# Reading a nanobody interface, edit by edit

The surface this nanobody covers combines helix, strand and loop, with exposed hydrophobic side chains among charged ones. It belongs to Pleckstrin homology domain-containing family J member 1, from jawed vertebrates. All structures and binding effects here are computed, and none has been measured.

Target sequence: MRYNEKELRALSRQPAEMAAELGMRGPKKGSVVKRRLVKLVVNFLFYFRTDEAEPLGALLLERCRVSQEEPSAFSISFLEDPERKYHFECCGQEQCQAWVEALRRARWGSDSLEVMSICGKASSSTGMRSRR

Starting nanobody: QVQLVESGGGLVQAGDSLRLSCAASGRTLSNSYMGWFRQAPGKERERVASIYPSVGLIDYADSVKGRFTISRDNAKRTLYLQMNTLKPEDTAVYYCAARAPYSPAYWGQGTQVTVSS

Modelled complex:
Amino acid sequence: MRYNEKELRALSRQPAEMAAELGMRGPKKGSVVKRRLVKLVVNFLFYFRTDEAEPLGALLLERCRVSQEEPSAFSISFLEDPERKYHFECCGQEQCQAWVEALRRARWGSDSLEVMSICGKASSSTGMRSRR
Amino acid sequence: QVQLVESGGGLVQAGDSLRLSCAASGRTLSNSYMGWFRQAPGKERERVASIYPSVGLIDYADSVKGRFTISRDNAKRTLYLQMNTLKPEDTAVYYCAARAPYSPAYWGQGTQVTVSS
């Protein structure tokens, strides 16, 4: 995603909905887990070196899948580029579940498509609730 | 609580323009972002445009870049979508959405846009 770098950096300084130091591994084969400050701001997930104010990068949470891989680990993958997969390690199951829920919610309307909430019924023509 | 109400939809011919409005009422959302979505029959809802007012960042879906413009009137608490050079494939129900931290998005009821060839 190509955004104005100045505006994106300004967004990374806004109050985070959720922030934590997590283990993070990028999609390249052979990459290793590194400690990153990870901040969820609106529908962007920013990641930073733990001692720096400028972000290393950002993930736009659009057309993506958030999966809990293990009790304390989750991944983010992108539908149009399945090999672009990021792995994250939390300190426990509760933190992992909280991150997965927050990330899924941040994906503009996709909460209802994944039926992650109790409101899976089609209460309107937008098709939110389904039998499954 | 926040209520969003879309208006300005209708039946137009290909090449025409329409301007959609989304009036917000209720609690003012801080650090929120807003957008327009659309859903054609039998298709998934897709993002059309989004705006992050706190920093002025705007983003468009590739299918509407150069034709649609999102804007906001803070005084009227209204979000707009100017749709130019409309095509039959733009036919859909258009939804206004806003999201604040720690909550699901707020959605309007939608306004129908139909573009005939």

Numbering runs sequentially along each chain, without an antibody scheme. Edits always name binder residues, and each variant is compared with the parent, the best design so far.

## 1. What does Arg99His/Tyr102Phe/Pro104Val do to CDR3?

It ranks far worse. In the parent, Arg99 forms a salt bridge with target Glu17, Tyr102 hydrogen-bonds to that glutamate through its backbone, and Pro104 grazes target Arg105. The variant has no reliable pose. Histidine is short and mostly neutral, so losing the bridge is a plausible cause, though three edits share the result.

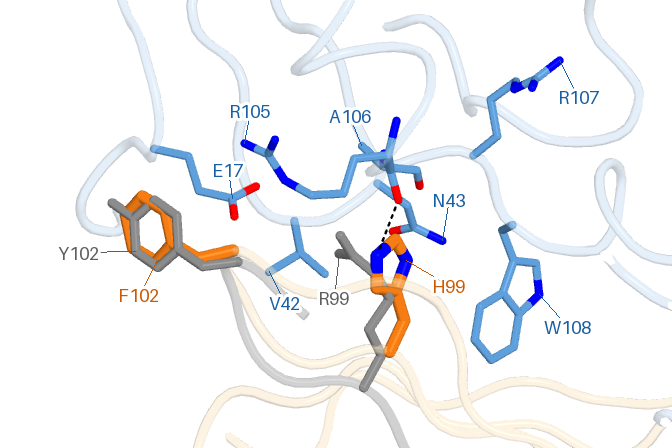
Arg99His and Tyr102Phe near target Glu17, Arg105 and Trp108, with old side chains gray, new ones orange and target residues blue. These views use one predicted model apiece and draw its polar contacts as dashes; some don't hold up in repeat predictions, and the text doesn't count them.

## 2. How does Ser50Arg/Tyr102Leu fare?

Computed binding goes down, and the complex cannot be placed with confidence. Ser50 in CDR2 lies at the edge of target Trp108, where arginine may be too bulky. Leucine also removes the ring that Tyr102 rests on target Glu17.

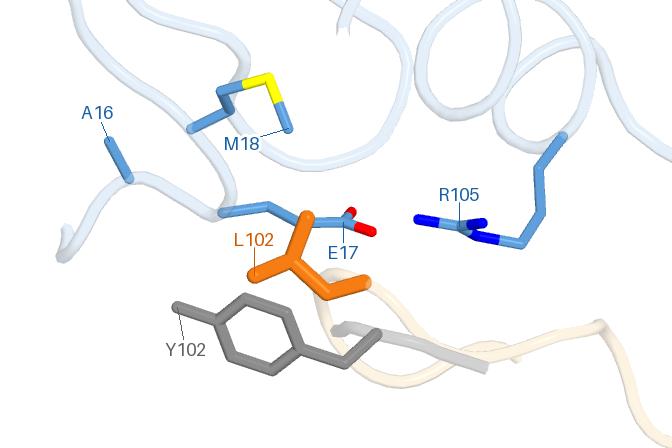
Tyr102Leu, laid onto the parent's pose, near target Ala16, Glu17 and Arg105.

## 3. What follows from Leu57Met in CDR2?

The modelled interaction gets stronger. Leucine lies against target Tyr3, Glu7 and Leu8; methionine keeps those contacts and also reaches Phe44. A flexible, unbranched chain seems to fit this largely hydrophobic patch better. Binder Asp59 also gains a salt bridge with target Arg2. This single edit is carried forward.

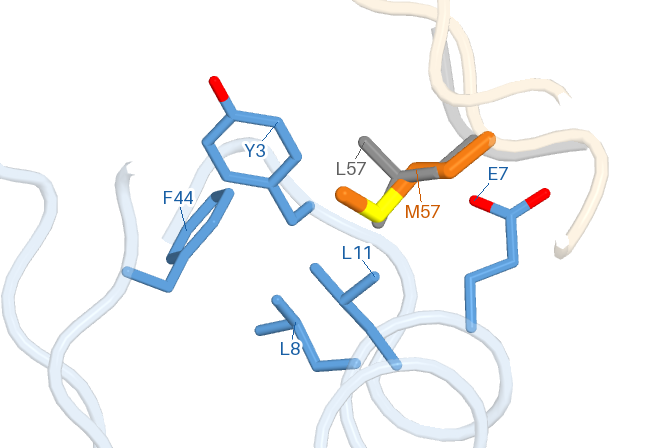
Leu57Met among target Tyr3, Glu7, Leu8, Leu11 and Phe44.

## 4. Where does Tyr52Thr/Pro101Ala rank?

Far lower than the parent. Tyr52 in CDR2 spans target Val42, Asn43 and Phe44 and hydrogen-bonds to Asn43, while Pro101 in CDR3 leans on target Glu17. No dependable pose emerges. Threonine keeps a hydroxyl but probably lacks the reach to replace the ring.

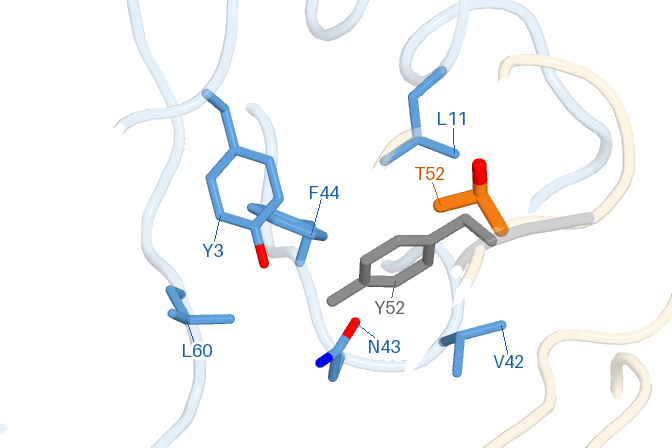
Tyr52Thr beside target Val42, Asn43 and Phe44.

## 5. What happens with Ser54Gln/Asp59Phe in CDR2?

Computed binding stays about level, and the parent stays. Asp59 gives up its salt bridge to target Arg2 and hydrogen bond to Tyr3, while phenylalanine settles against Met1, Tyr3 and Phe44. Gln54, like the serine, only skims the target. The pose moves, and binder Trp107 meets target Trp108, so new packing may offset the lost polar bonds.

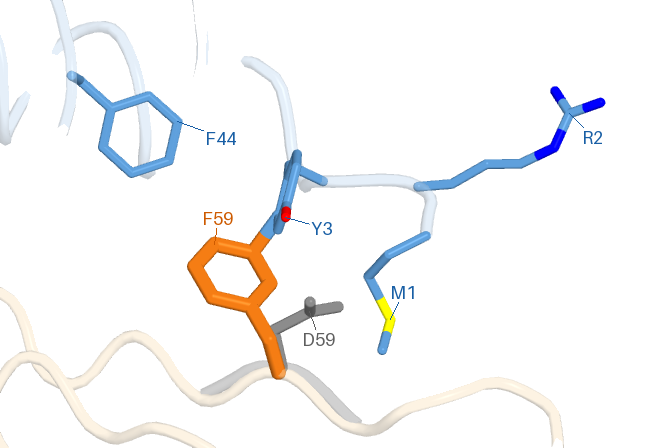
Asp59Phe near target Met1, Arg2, Tyr3 and Phe44.

## 6. And Tyr52Leu/Pro101Thr/Tyr102Asp?

The modelled interaction becomes much weaker, leaving no trustworthy pose. Leucine cannot make Tyr52's hydrogen bond to target Asn43. In CDR3, both residues that lay against target Glu17 change, and Asp102 would bring a negative charge near it. Either loop could be responsible.

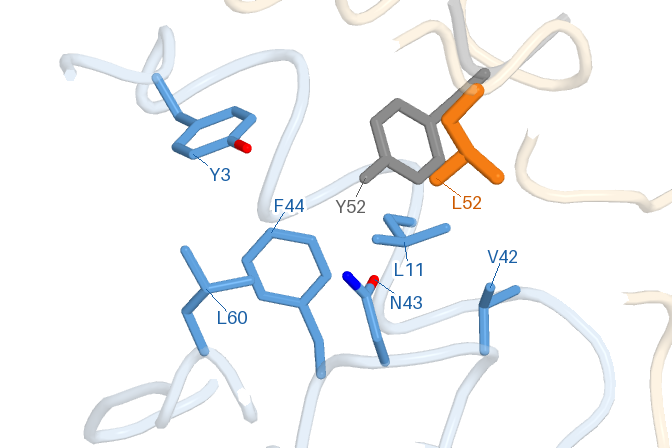
Tyr52Leu near target Leu11, Val42, Asn43 and Phe44.

## 7. What comes of Met57Arg/Arg99Ile?

This variant ranks far lower, with its position on the target unresolved. Arginine would put a charge into the patch around target Leu8 and Phe44. Isoleucine can supply neither Arg99's salt bridge to target Glu17 nor its hydrogen bond to the Arg105 backbone. Both look like chemical mismatches.

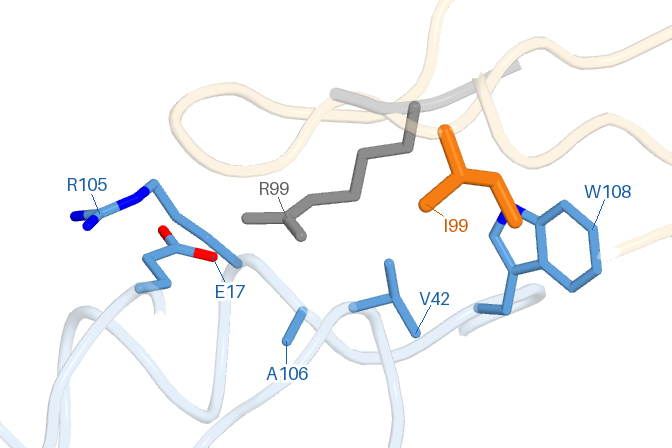
Arg99Ile, overlaid on the parent's pose, near target Glu17, Arg105 and Ala106.

## 8. How does Val55Ser/Pro101Tyr compare?

Computed binding drops sharply. Val55 in CDR2 sits against target Ala10, Leu11 and Gln14, where serine offers less hydrophobic surface. Tyrosine replaces the compact proline beside target Glu17 with a large ring. Without a reliable pose, neither effect can be confirmed.

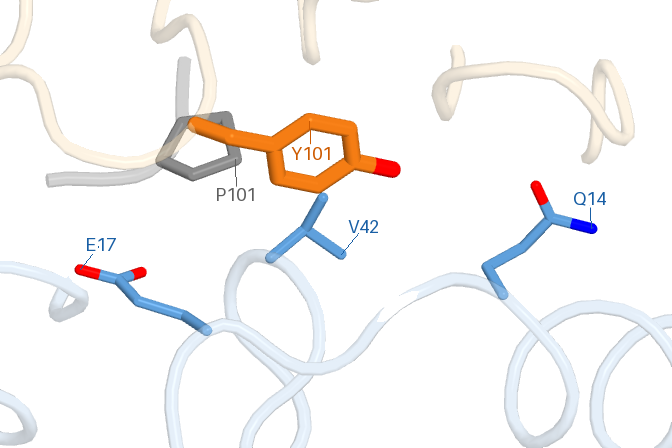
Pro101Tyr, placed on the parent's pose, near target Gln14, Glu17 and Val42.

## 9. What is the effect of Tyr33Trp/Ser54Thr/Arg99Lys?

It ranks worse. In CDR1, Trp33 still touches target Val42 and Trp108 but loses tyrosine's contact with Asn43 and hydrogen bond to the Ala106 backbone. Lys99 lies against target Trp108 without bridging to Glu17, which suggests that positive charge alone cannot replace arginine. Thr54 stays peripheral. Binder Tyr102 gains a hydrogen bond to the target Ala16 backbone, while Pro101 leaves Glu17.

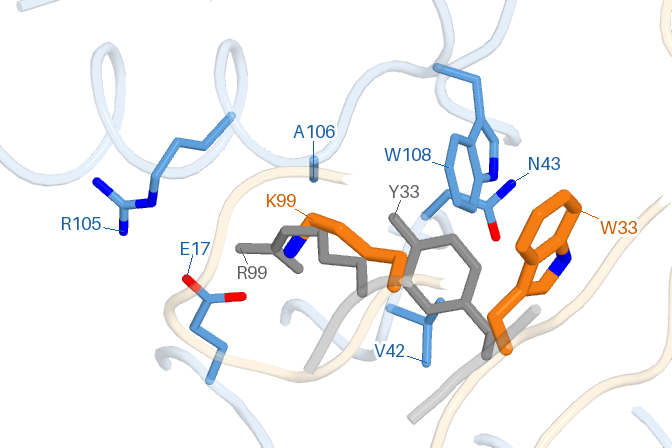
Arg99Lys and Tyr33Trp near target Glu17, Val42, Ala106 and Trp108.

## 10. What about Val55Tyr/Arg99Glu?

The variant ranks far worse and has no convincing pose. Glu99 would face target Glu17 with the same charge, turning attraction into likely repulsion. Tyrosine may also crowd the helical site at target Ala10 and Leu11 that valine occupies.

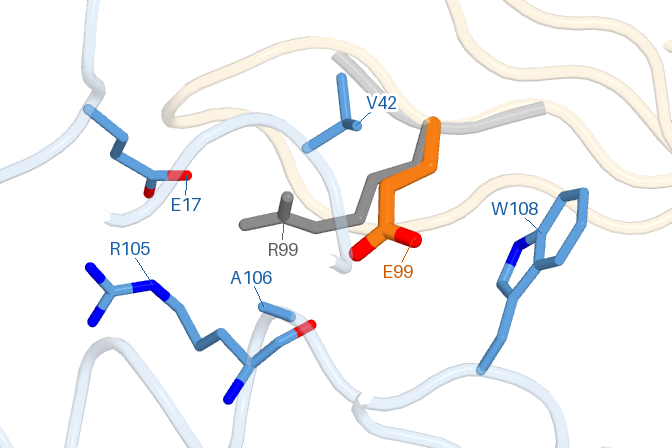
Arg99Glu, superimposed on the parent's pose, near target Glu17, Arg105 and Trp108.

## 11. Where does Tyr33Ile/Ser103Tyr lead?

Computed binding goes up greatly. Ile33 keeps the packing on target Val42 and Trp108, despite giving up Asn43 and the bond to Ala106. Tyr103 in CDR3 merely brushes target Arg105, as serine did.

Elsewhere, binder Ser50 now hydrogen-bonds to target Trp108, Tyr52 does so to target Tyr3, and framework Phe37 reaches target Gly109. A smaller hydrophobe at 33 may let its neighbours seat better, but neither edit is tested alone. Both enter the parent.

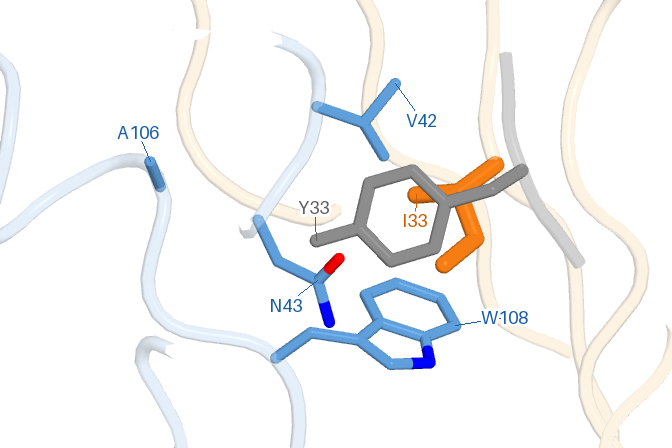
Tyr33Ile near target Val42, Asn43, Ala106 and Trp108.

## 12. How does Tyr52Glu/Pro101Leu/Tyr103Trp turn out?

The modelled interaction weakens greatly, and no pose is secure. The parent's Tyr52 covers target Tyr3, Leu11, Val42, Asn43 and Phe44, a mostly hydrophobic site that should suit glutamate poorly. Pro101 and Tyr103 have much less contact to lose. Every variant replacing Tyr52 has ranked far lower, although each also changes Pro101.

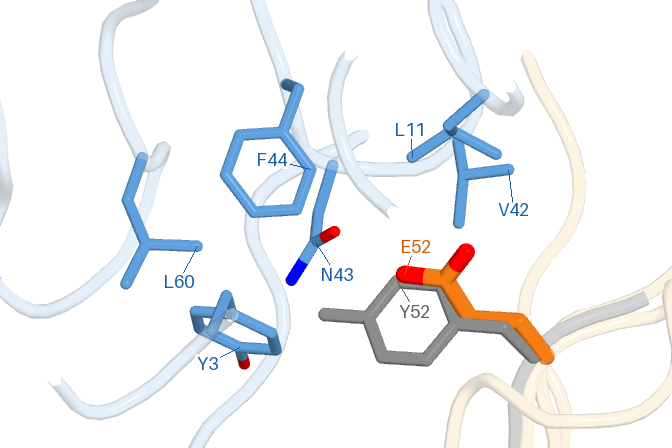
Tyr52Glu, set on the parent's pose, among target Tyr3, Leu11, Val42, Asn43 and Phe44.

## 13. What does Leu29Ser/Pro101Arg/Ala105Pro change?

It ranks higher. Arg101 keeps the packing on target Glu17 and adds a hydrogen bond to the Ala16 backbone. Pro105 in CDR3 rests on target Trp108, which alanine hardly reached. Position 29 in CDR1 has no lasting contact before or after.

Binder Ser32 and Pro104 gain packing on target Val42 and Arg105 respectively, while Tyr52 loses target Tyr3 and Pro53 loses Val42. Credit cannot be divided, and all three edits are kept.

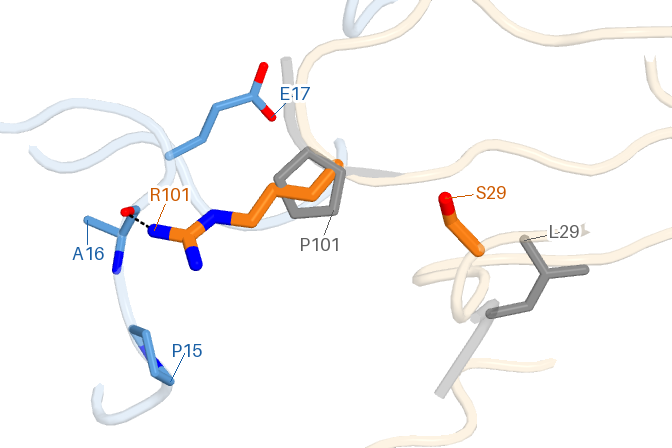
Pro101Arg and Leu29Ser, shown with target Pro15, Ala16 and Glu17.

## 14. What does Arg101Val/Tyr103Gln do in CDR3?

The ranking is essentially unchanged, so the parent is retained. Val101 still lies against target Glu17 without the bond to Ala16, and Gln103 skims target Arg105 as tyrosine did. Unless the edits offset each other, neither side chain is essential, which hints that Ile33 and Pro105 matter more to the earlier gains.

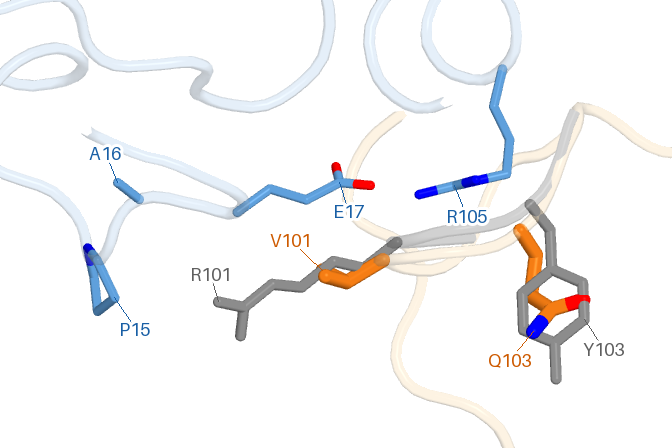
Arg101Val and Tyr103Gln near target Ala16, Glu17 and Arg105.

## 15. How does Ser50Val/Gly56Phe fare in CDR2?

Computed binding falls steeply. Valine touches target Trp108 but cannot form serine's hydrogen bond. Phe56 only grazes target Glu7, though replacing glycine may strain the loop. The binder shifts, and its Ser32, Arg101 and Trp107 lose their contacts with target Val42, Ala16 and Gly109 respectively.

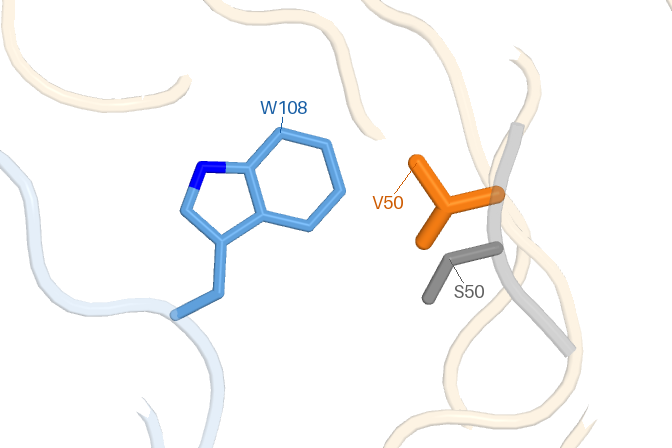
Ser50Val beside target Trp108.

## 16. What results from Arg99Lys/Tyr102Gly?

It ranks lower. Lys99 keeps the hydrogen bond to the target Arg105 backbone and adds packing on Trp108, but loses the Glu17 salt bridge and the bond to the Val42 backbone. Arginine's branched tip can probably serve partners that lysine cannot reach together. Gly102 preserves the backbone hydrogen bonds to target Glu17 and Arg105, but the ring's packing is gone. Binder Trp107 also leaves target Gly109.

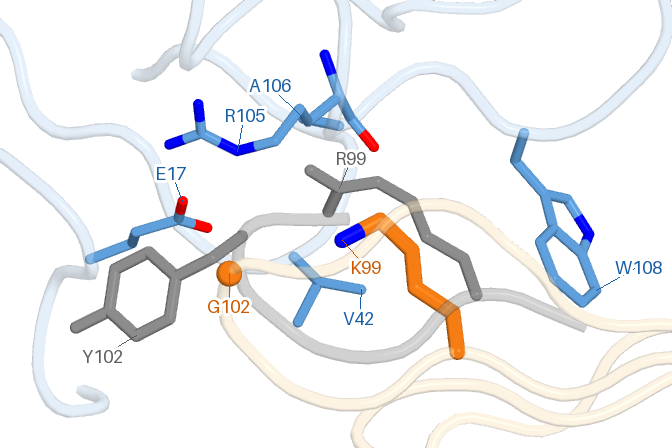
Arg99Lys and Tyr102Gly near target Glu17, Val42, Arg105 and Trp108.

## What the predictions favor

The best design is variant 13, carrying Leu29Ser/Tyr33Ile/Leu57Met/Pro101Arg/Ser103Tyr/Ala105Pro. It ranks far better than the start, and its predicted interface is confident.

Its sequence: QVQLVESGGGLVQAGDSLRLSCAASGRTSSNSIMGWFRQAPGKERERVASIYPSVGMIDYADSVKGRFTISRDNAKRTLYLQMNTLKPEDTAVYYCAARARYYPPYWGQGTQVTVSS

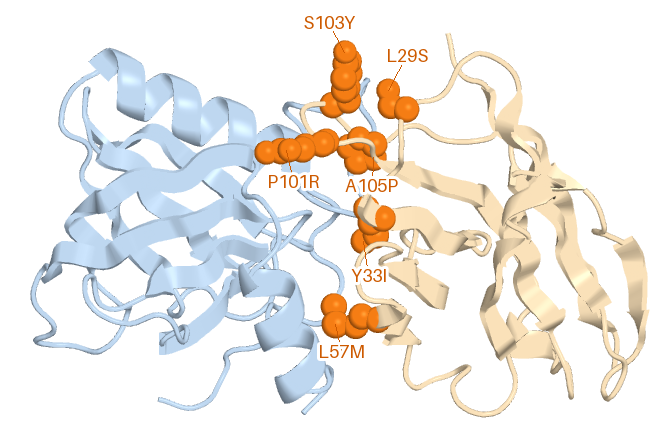
The whole final complex, with the target pale blue, the binder pale orange and side chains that differ from the start as orange spheres.

Around target Trp108, the predictions favor compact hydrophobic side chains, Ile33 and Pro105, alongside Phe37, Ala97 and a small hydrogen-bonding Ser50. Across target Leu11 and Val42 to Phe44, they favor Tyr52, with both ring and hydroxyl. Val55 suits the neighbouring target helix, and flexible Met57, the only edit tested alone, reaches from that helix to Phe44.

At target Glu17, they favor Arg99 for its salt bridge and backbone bonds, with Tyr102 beside it. The binder's framework adds salt bridges from Glu44 to target Arg63 and from Arg47 to target Glu62. Positions 54, 59, 101 and 103 appear more tolerant, at least for some substitutions.

On the evidence of combined edits, the changes to avoid are replacing Tyr52, Arg99 or Tyr102, putting tryptophan at 33 or arginine at 57, enlarging Ser50 or Gly56, and exchanging Val55 for serine or tyrosine.